Fitting a helical minibinder to a Panicum protein

A tryptophan on a target helix, with leucine, methionine and alanine close by, offers a broad nonpolar surface to a binder. The target is a reverse transcriptase zinc-binding domain-containing protein from Panicum, possibly just one domain of it. All structures and binding outcomes here come from prediction, not measurement.

Target sequence: MHLFSECRFTRRIWADISTWLTKLSLQPTNWKQTASVHEWWSALAKTQGVPRKGLKSLVILVRWEVWLEHNARIFNRTEAPSFVVITKIRDEVSLWTMAGAMHLARLIGRV

Starting binder, 72 residues: NEKKKEKLLKFFLEMVALFFRVAKIRIKRAGKGAAKEILRLTTPMIKFLYEIYKEDMEEELEEEEEEEEEEQ

Co-folded model of the target and the binder:
Amino acid sequence: MHLFSECRFTRRIWADISTWLTKLSLQPTNWKQTASVHEWWSALAKTQGVPRKGLKSLVILVRWEVWLEHNARIFNRTEAPSFVVITKIRDEVSLWTMAGAMHLARLIGRV
Amino acid sequence: NEKKKEKLLKFFLEMVALFFRVAKIRIKRAGKGAAKEILRLTTPMIKFLYEIYKEDMEEELEEEEEEEEEEQ
């Protein structure tokens, strides 16, 4: 089980990602209300002006890291602040690009 | 259409392969003693990717049904 896209934690994560990538269209302030969490993730992955294949990979990576953090809060009663999760995301992006995620590398690439 | 469905399956398989390549890098860095812990995430990650694949396929089928209904 998860929280809606309006969860403060998830919004903070994407605000930081948007700033990191200098992609203002990813800022949570641009999110529209959606009927479901799935619809929200799908719409985010289709954000105009962002290379789609790289963005799809990034969205999946973030969904995975947020899912891990939510499970840790529920089952292990640990609570990582958002900056820790963001650091994990950046590290994971680095590993994915080393492993050959070329579309993700192009999205991130010059930083 | 059928090309979009084929692309979704290919993308899912590419993501699974990517995950295993990442795991290989992590094992190489952390040493073989850490391999068991690193590989414990394989099953939940594959299940996670499969759920996304199912979401994408369901979305594609809904779009096809809407297009058929609007054909008139």
């Amino acid at each position: 089980m998860h929280l809606f896209s309006e969860c403060r934690f998830t919004r903070r994560i994407w605000a930081d990602i948007s700033t990191w990538l200098t992609k203002l269209s990813l800022q949570p302030t641009n999110w529209k209300q959606t009927a479901s969490v799935h619809e929200w993730w799908s719409a985010l992955a289709k954000t105009q002006g962002v290379p789609r294949k790289g963005l799809k990979s990034l969205v999946i990576l973030v969904r995975w890291e947020v899912w891990l953090e939510h499970n840790a809060r529920i089952f292990n009663r640990t609570e990582a602040p958002s900056f820790v999760v963001i650091t994990k995301i950046r590290d994971e992006v680095s590993l994915w690009t080393m492993a050959g995620a070329m579309h993700l590398a192009r999205l991130i690439g010059r930083v | 259409n059928e090309k979009k469905k084929e692309k979704l399956l290919k993308f899912f398989l590419e993501m699974v392969a990517l995950f295993f390549r990442v795991a290989k890098i992590r094992i190489k860095r952390a040493g073989k003693g850490a391999a068991k812990e690193i590989l414990r995430l394989t099953t939940p990650m594959i299940k996670f990717l499969y759920e996304i694949y199912k979401e994408d396929m369901e979305e594609e089928l809904e779009e096809e049904e809407e297009e058929e209904e609007e054909e008139q």

The binder's first helix lies against that tryptophan, Trp96, while its second meets the target's Trp64 and several charged side chains. Swaps always concern the binder, and three-letter names belong to the target unless marked otherwise. Each candidate is built on the reference, the best design so far, and compared with it.

We begin on the second helix with methionine 45 to leucine, glutamate 55 to asparagine and aspartate 56 to tyrosine. The methionine rests on Trp64, and the acids form salt bridges with Arg63 and Lys56 respectively. Computed binding goes down sharply. Leucine still meets Trp64, but both bridges vanish, suggesting that this basic patch prefers negative partners.

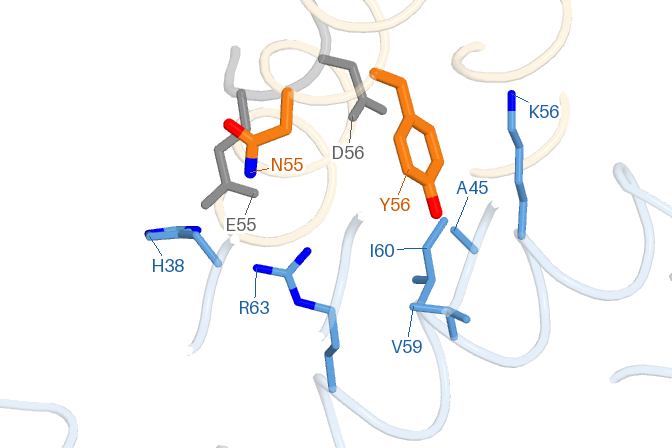
Glutamate 55 to asparagine and aspartate 56 to tyrosine near His38, Lys56 and Arg63, with old side chains gray, new ones orange and target residues blue. Here and below, any dashes link polar atoms that lie close in one sampled model; the text goes by what most predictions agree on, which may be fewer bonds.

Now take arginine 26 to lysine, alanine 30 to glutamate, leucine 41 to arginine and methionine 45 to leucine. Arginine 26 pairs with Glu92, the alanine has no steady partner, and the others touch Trp64. The prediction is essentially unchanged, so the reference stays. Lysine preserves the charge and the bridge, and leucine 45 appears tolerable, shifting suspicion for the previous loss toward the missing acids.

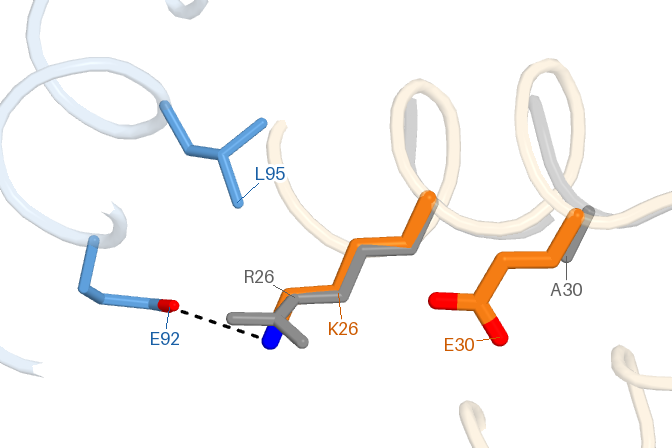
Arginine 26 to lysine and alanine 30 to glutamate, with Glu92 and Leu95.

The next candidate combines leucine 18 to methionine, leucine 41 to tryptophan and phenylalanine 48 to glutamate. These positions cover, in turn, the Trp96 region, Trp64, and the surface of Ile60, Arg63 and Trp64. It is a much poorer predicted binder, with no reliable placement. Burying a charge where an aromatic ring sat is a plausible cause.

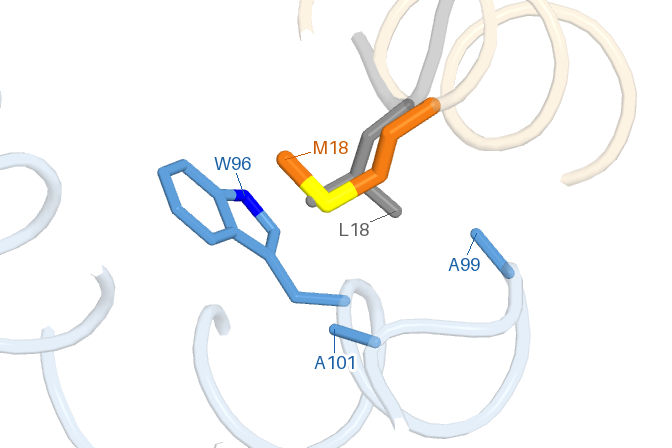
Leucine 18 to methionine beside Trp96, Ala99 and Ala101.

Consider arginine 26 to valine, phenylalanine 48 to tyrosine, isoleucine 52 to tyrosine and aspartate 56 to tryptophan. The charged residues bridge to Glu92 and Lys56, while the middle pair lean on Ile60 and Arg63. The calculation strongly disfavors this set and leaves the complex uncertain. Lost charge pairing and added bulk could both contribute.

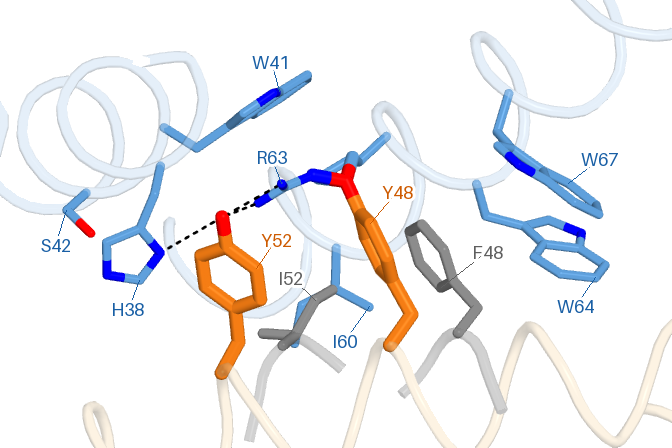
Isoleucine 52 to tyrosine and phenylalanine 48 to tyrosine near Ile60, Arg63 and Trp64.

Another candidate carries leucine 18 to phenylalanine, arginine 26 to glutamate, leucine 41 to methionine and aspartate 56 to serine. The leucines touch Trp96 and Trp64, and the others bridge to Glu92 and Lys56. It comes out far behind in the prediction, without a dependable docking. An acid facing Glu92 may turn attraction into repulsion.

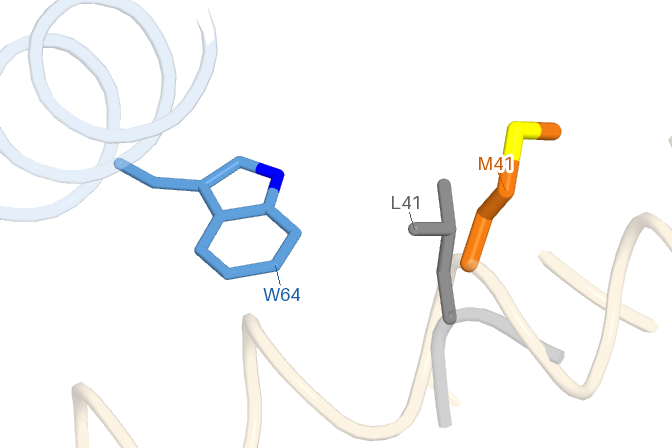
Leucine 41 to methionine beside Trp64, with the variant laid onto the earlier design's pose.

Next come glutamate 14 to tyrosine, leucine 18 to methionine, phenylalanine 19 to alanine and leucine 41 to arginine. Positions 14 and 19 have no steady partners, while the leucines sit on the Trp96 region and Trp64. Computed binding goes up, and all four swaps enter the reference. Tyrosine reaches His103, methionine lies along Trp96, Gly100 and Ala101, and alanine meets Trp96, although the arginine makes no lasting contact. A closer fit around Trp96 is a reasonable inference, but no single swap can claim the gain.

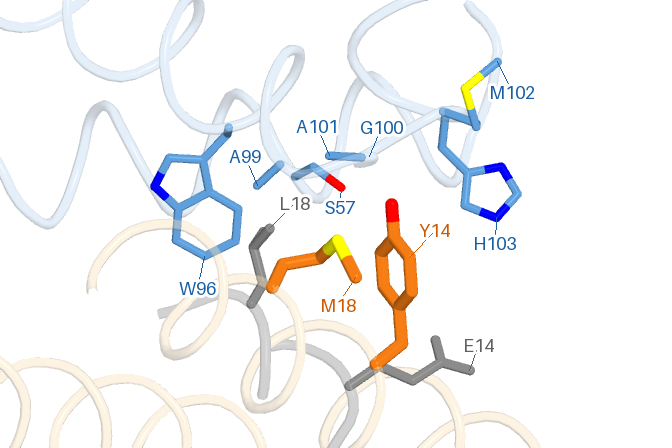
Leucine 18 to methionine and glutamate 14 to tyrosine, with Trp96, Gly100, Ala101 and His103.

On this reference we try alanine 19 to leucine, leucine 49 to glutamine, glutamate 55 to tyrosine and aspartate 56 to serine. The alanine touches Trp96, the leucine grazes Ile60, and the acids pair with Arg63 and Lys56. The combination is computed to be very unfavorable. Tyrosine rests on His38, but losing both bridges probably matters more, and the binder's Tyr14 also leaves His103.

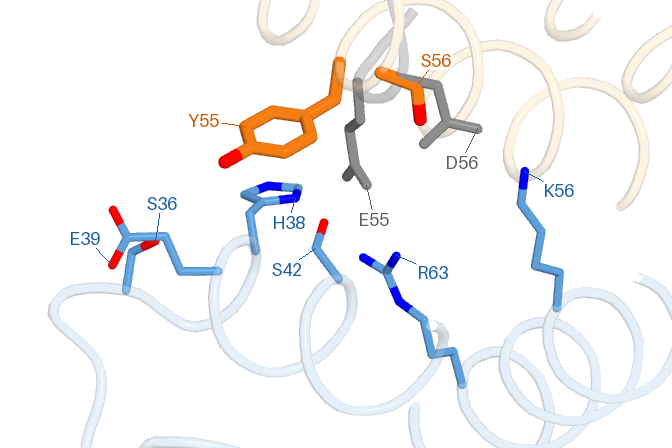
Glutamate 55 to tyrosine and aspartate 56 to serine near His38, Lys56 and Arg63.

Now consider arginine 26 to leucine, methionine 45 to arginine and phenylalanine 48 to isoleucine. The arginine pairs with Glu92, the methionine spans Trp64 and Trp96, and the ring covers Ile60, Arg63 and Trp64. Computed binding drops steeply, and no trustworthy arrangement emerges. A charge between the tryptophans and a smaller residue at 48 may spoil the nonpolar core.

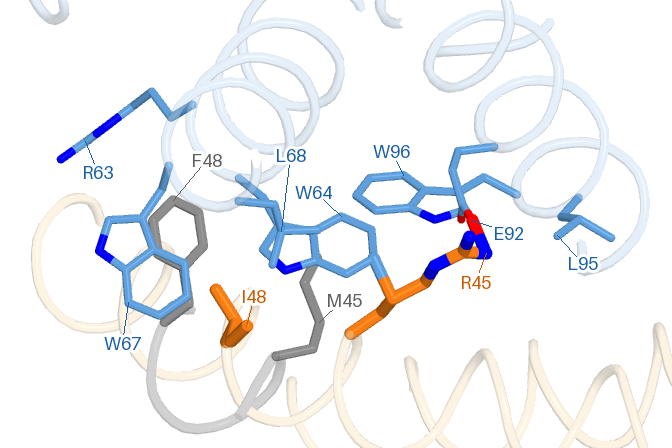
Methionine 45 to arginine and phenylalanine 48 to isoleucine near Trp64, Trp67 and Trp96.

The following swaps are proline 44 to threonine, methionine 45 to leucine and glutamate 71 to asparagine. Proline and methionine touch Trp64, the latter also Trp96, and the glutamate has no steady partner. This is a better predicted binder, and all three swaps are carried forward. Threonine meets Trp64 and Trp67, leucine keeps Trp64, and the binder's Arg41 and Phe48 gain Trp64 and Trp67 respectively. Removing proline, which lacks the backbone hydrogen a helix normally uses, may help the helix settle, though that swap is not tested alone.

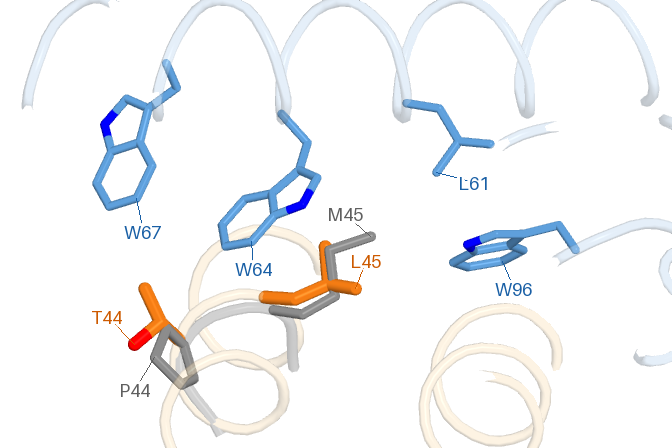
Methionine 45 to leucine and proline 44 to threonine, with Trp64, Trp67 and Trp96.

On the first helix we take valine 22 to serine, arginine 26 to glutamine and arginine 29 to tyrosine. They touch, respectively, Leu95 and Trp96, Glu92 and Leu95, and Met98. The candidate falls far behind in the prediction, its position unresolved. Serine offers little nonpolar surface and glutamine cannot form a salt bridge, either of which could loosen this helix.

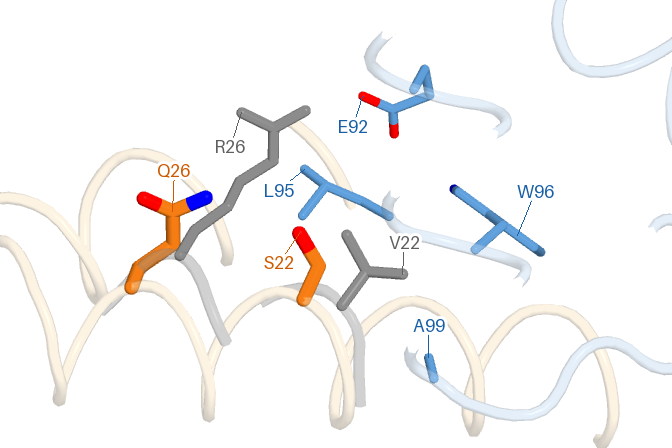
Arginine 26 to glutamine and valine 22 to serine near Glu92, Leu95 and Trp96, with the variant laid onto the earlier design's pose.

Then come phenylalanine 11 to isoleucine, alanine 19 to glycine, valine 22 to isoleucine and leucine 45 to valine. The ring lies on Lys56 and Ile60, positions 19 and 22 on Trp96, and the leucine on Trp64. The set is heavily disfavored by the calculation, and the model cannot place it with confidence. Glycine and valine both suit helices poorly, which is one possible reason.

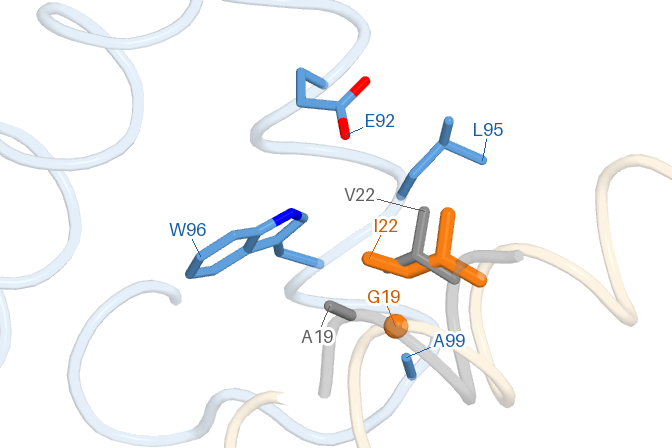
Valine 22 to isoleucine and alanine 19 to glycine beside Leu95, Trp96 and Ala99.

Take methionine 18 to tryptophan, arginine 29 to tryptophan, isoleucine 52 to valine and glutamate 55 to leucine. Their partners include Trp96, Met98, Ile60 and Arg63, respectively. The result is a far poorer predicted binder. Both tryptophans find target surface, but valine loses Ile60, the Arg63 bridge goes, and the binder's Arg21 gives up its hydrogen bond to the Ala99 backbone. Added bulk apparently cannot repay these losses.

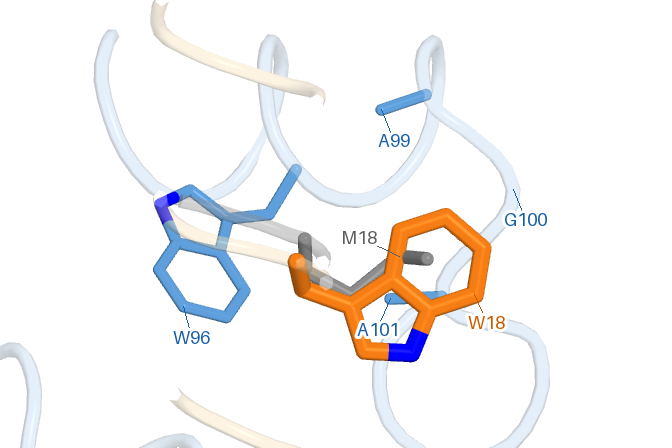
Methionine 18 to tryptophan beside Trp96, Ala99, Gly100 and Ala101.

Another set is tyrosine 14 to histidine, arginine 29 to tyrosine and isoleucine 52 to tryptophan, at positions touching His103, Met98, and Ile60 with Arg63. Computed binding goes down. Tryptophan extends to the target's His38 and Trp41, but the binder's Glu55 loses its Arg63 bridge, perhaps through crowding. The His103 contact also disappears, and Met98 is only brushed.

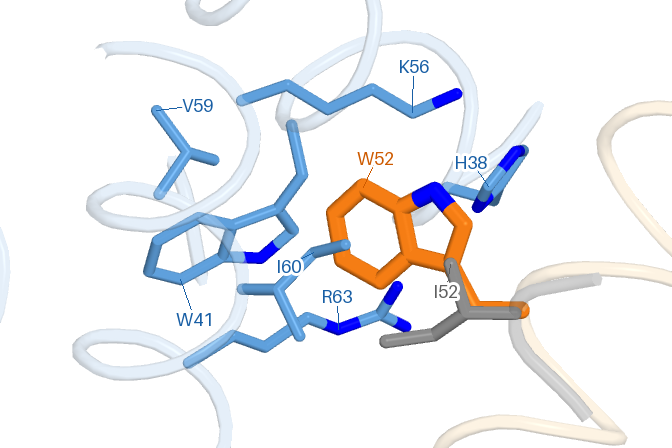
Isoleucine 52 to tryptophan among the target's His38, Trp41, Ile60 and Arg63.

We turn to arginine 21 to glutamine, arginine 41 to leucine, leucine 45 to isoleucine and glutamate 55 to tyrosine. Arginine 21 hydrogen-bonds to the Ala99 backbone, the middle pair touch Trp64, and the glutamate engages His38 and Arg63. This is computed to be unfavorable. Trp64 stays covered and tyrosine bonds to the Glu39 backbone, seemingly too little to replace the lost Ala99 bond and Arg63 bridge.

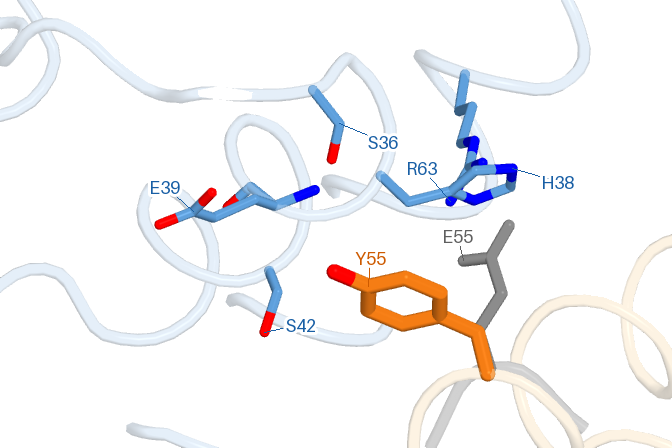
Glutamate 55 to tyrosine near His38, Glu39 and Arg63.

Now come tyrosine 14 to methionine, arginine 21 to histidine, arginine 26 to leucine and glutamate 55 to tryptophan, whose partners include His103, Ala99, Glu92 and Arg63. The candidate comes out level in the prediction and is not adopted. It docks differently, with leucine on the target's Asn71 and Phe75 and tryptophan near Lys46 and Lys56. The tie therefore says little about whether the original arrangement can spare its bridges.

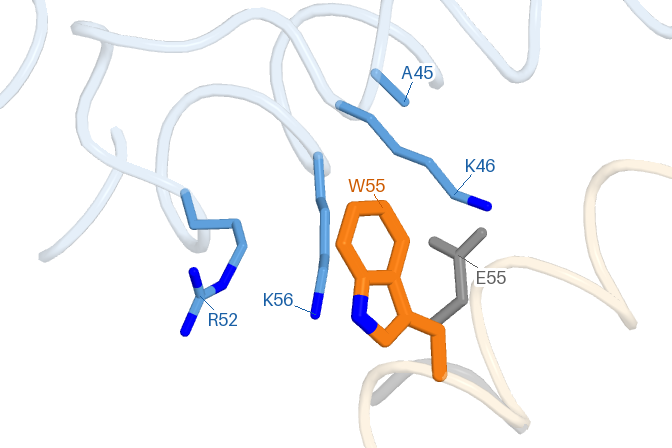
Glutamate 55 to tryptophan near the target's Ala45, Lys46, Arg52 and Lys56, with the old binder laid onto the new pose.

Consider glutamate 6 to arginine, phenylalanine 11 to histidine and glutamate 66 to alanine. Only the phenylalanine has steady partners, Lys56 and Ile60. Computed binding holds roughly constant, and the reference stands. Histidine keeps Lys56 and trades Ile60 for a hydrogen bond to Ser57, so a polar ring seems acceptable here. The binder's Glu59 loses its Lys46 bridge without evident cost.

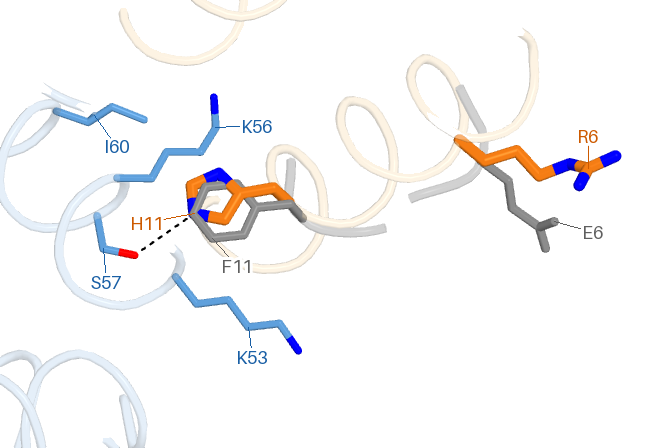
Phenylalanine 11 to histidine and glutamate 6 to arginine, with Lys53, Lys56, Ser57 and Ile60.

Next are alanine 19 to leucine, arginine 21 to tryptophan, arginine 29 to tryptophan and glutamate 59 to aspartate. The first three touch Trp96, Ala99 and Met98, and the glutamate reaches Ser42 and Lys46. The calculation disfavors the set. The shorter acid bonds to His38 instead, and the tryptophans give up the Ala99 hydrogen bond and the Met98 contact. These losses may add up.

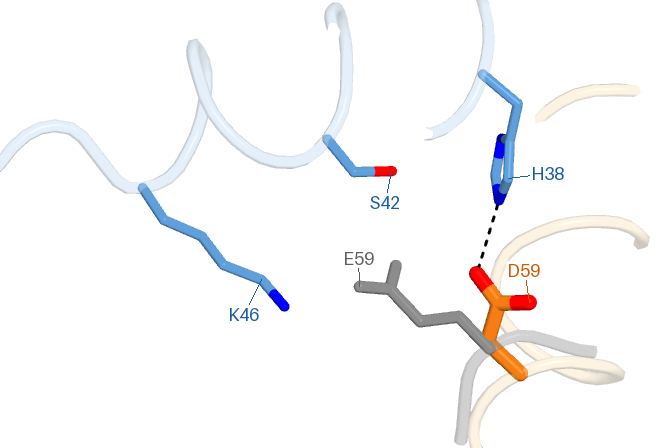
Glutamate 59 to aspartate, with His38, Ser42 and Lys46.

Take phenylalanine 11 to leucine, methionine 15 to glutamate, alanine 19 to lysine and isoleucine 52 to methionine. Positions 11, 15 and 52 share Ile60, while 15 and 19 touch Trp96. The candidate lands far behind in the prediction. Methionine 52 keeps the old contacts, but leucine moves to Lys53 and glutamate holds only Ser57. Uncovering nonpolar surface and bringing charges beside Trp96 are likely costs.

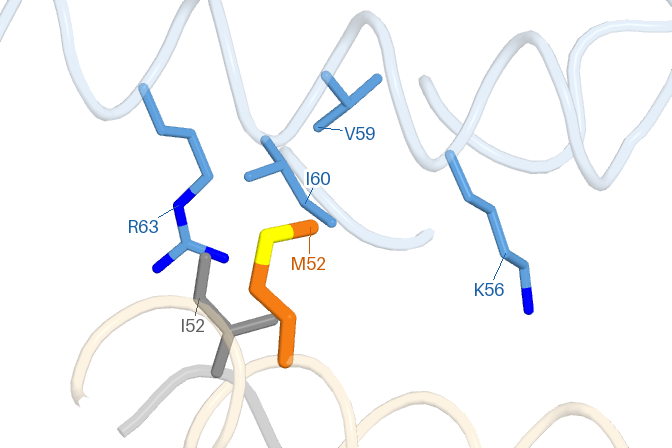
Isoleucine 52 to methionine near Lys56, Ile60 and Arg63.

The best design overall is thus the reference containing the binder's Tyr14, Met18, Ala19, Arg41, Thr44, Leu45 and Asn71. It is a much better predicted binder than the start, with a confidently modelled interface.

Final binder: NEKKKEKLLKFFLYMVAMAFRVAKIRIKRAGKGAAKEILRRTTTLIKFLYEIYKEDMEEELEEEEEEEEENQ

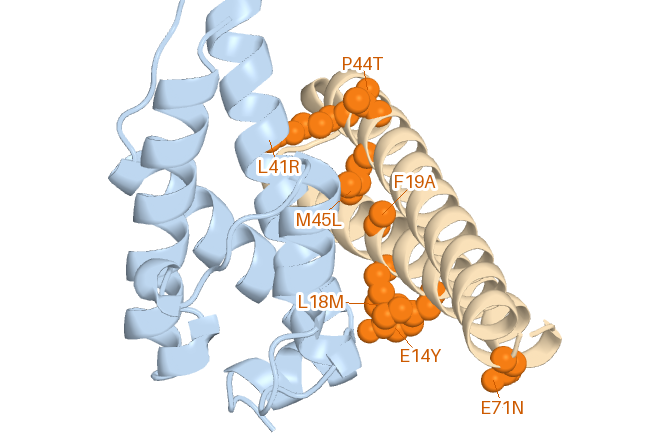
The whole final complex, with the target pale blue, the binder pale orange and side chains that differ from the start as orange spheres.

Because the swaps come in groups, the lessons are patterns. The predictions favor nonpolar cover for Trp96, from methionines at binder positions 15 and 18, alanine at 19 and valine at 22, with tyrosine 14 reaching His103. Around Trp64, Trp67 and Ile60, they favor threonine 44, leucine 45, phenylalanine 48 and isoleucine 52.

At the rim, the predictions favor complementary polar groups: arginine 21 for the Ala99 backbone, arginine or lysine 26 for Glu92, and acids at 55 and 56 for Arg63 and Lys56. They argue against charges at core positions 15, 45 and 48, against removing those acids, and against adding large rings at the expense of existing salt bridges and hydrogen bonds.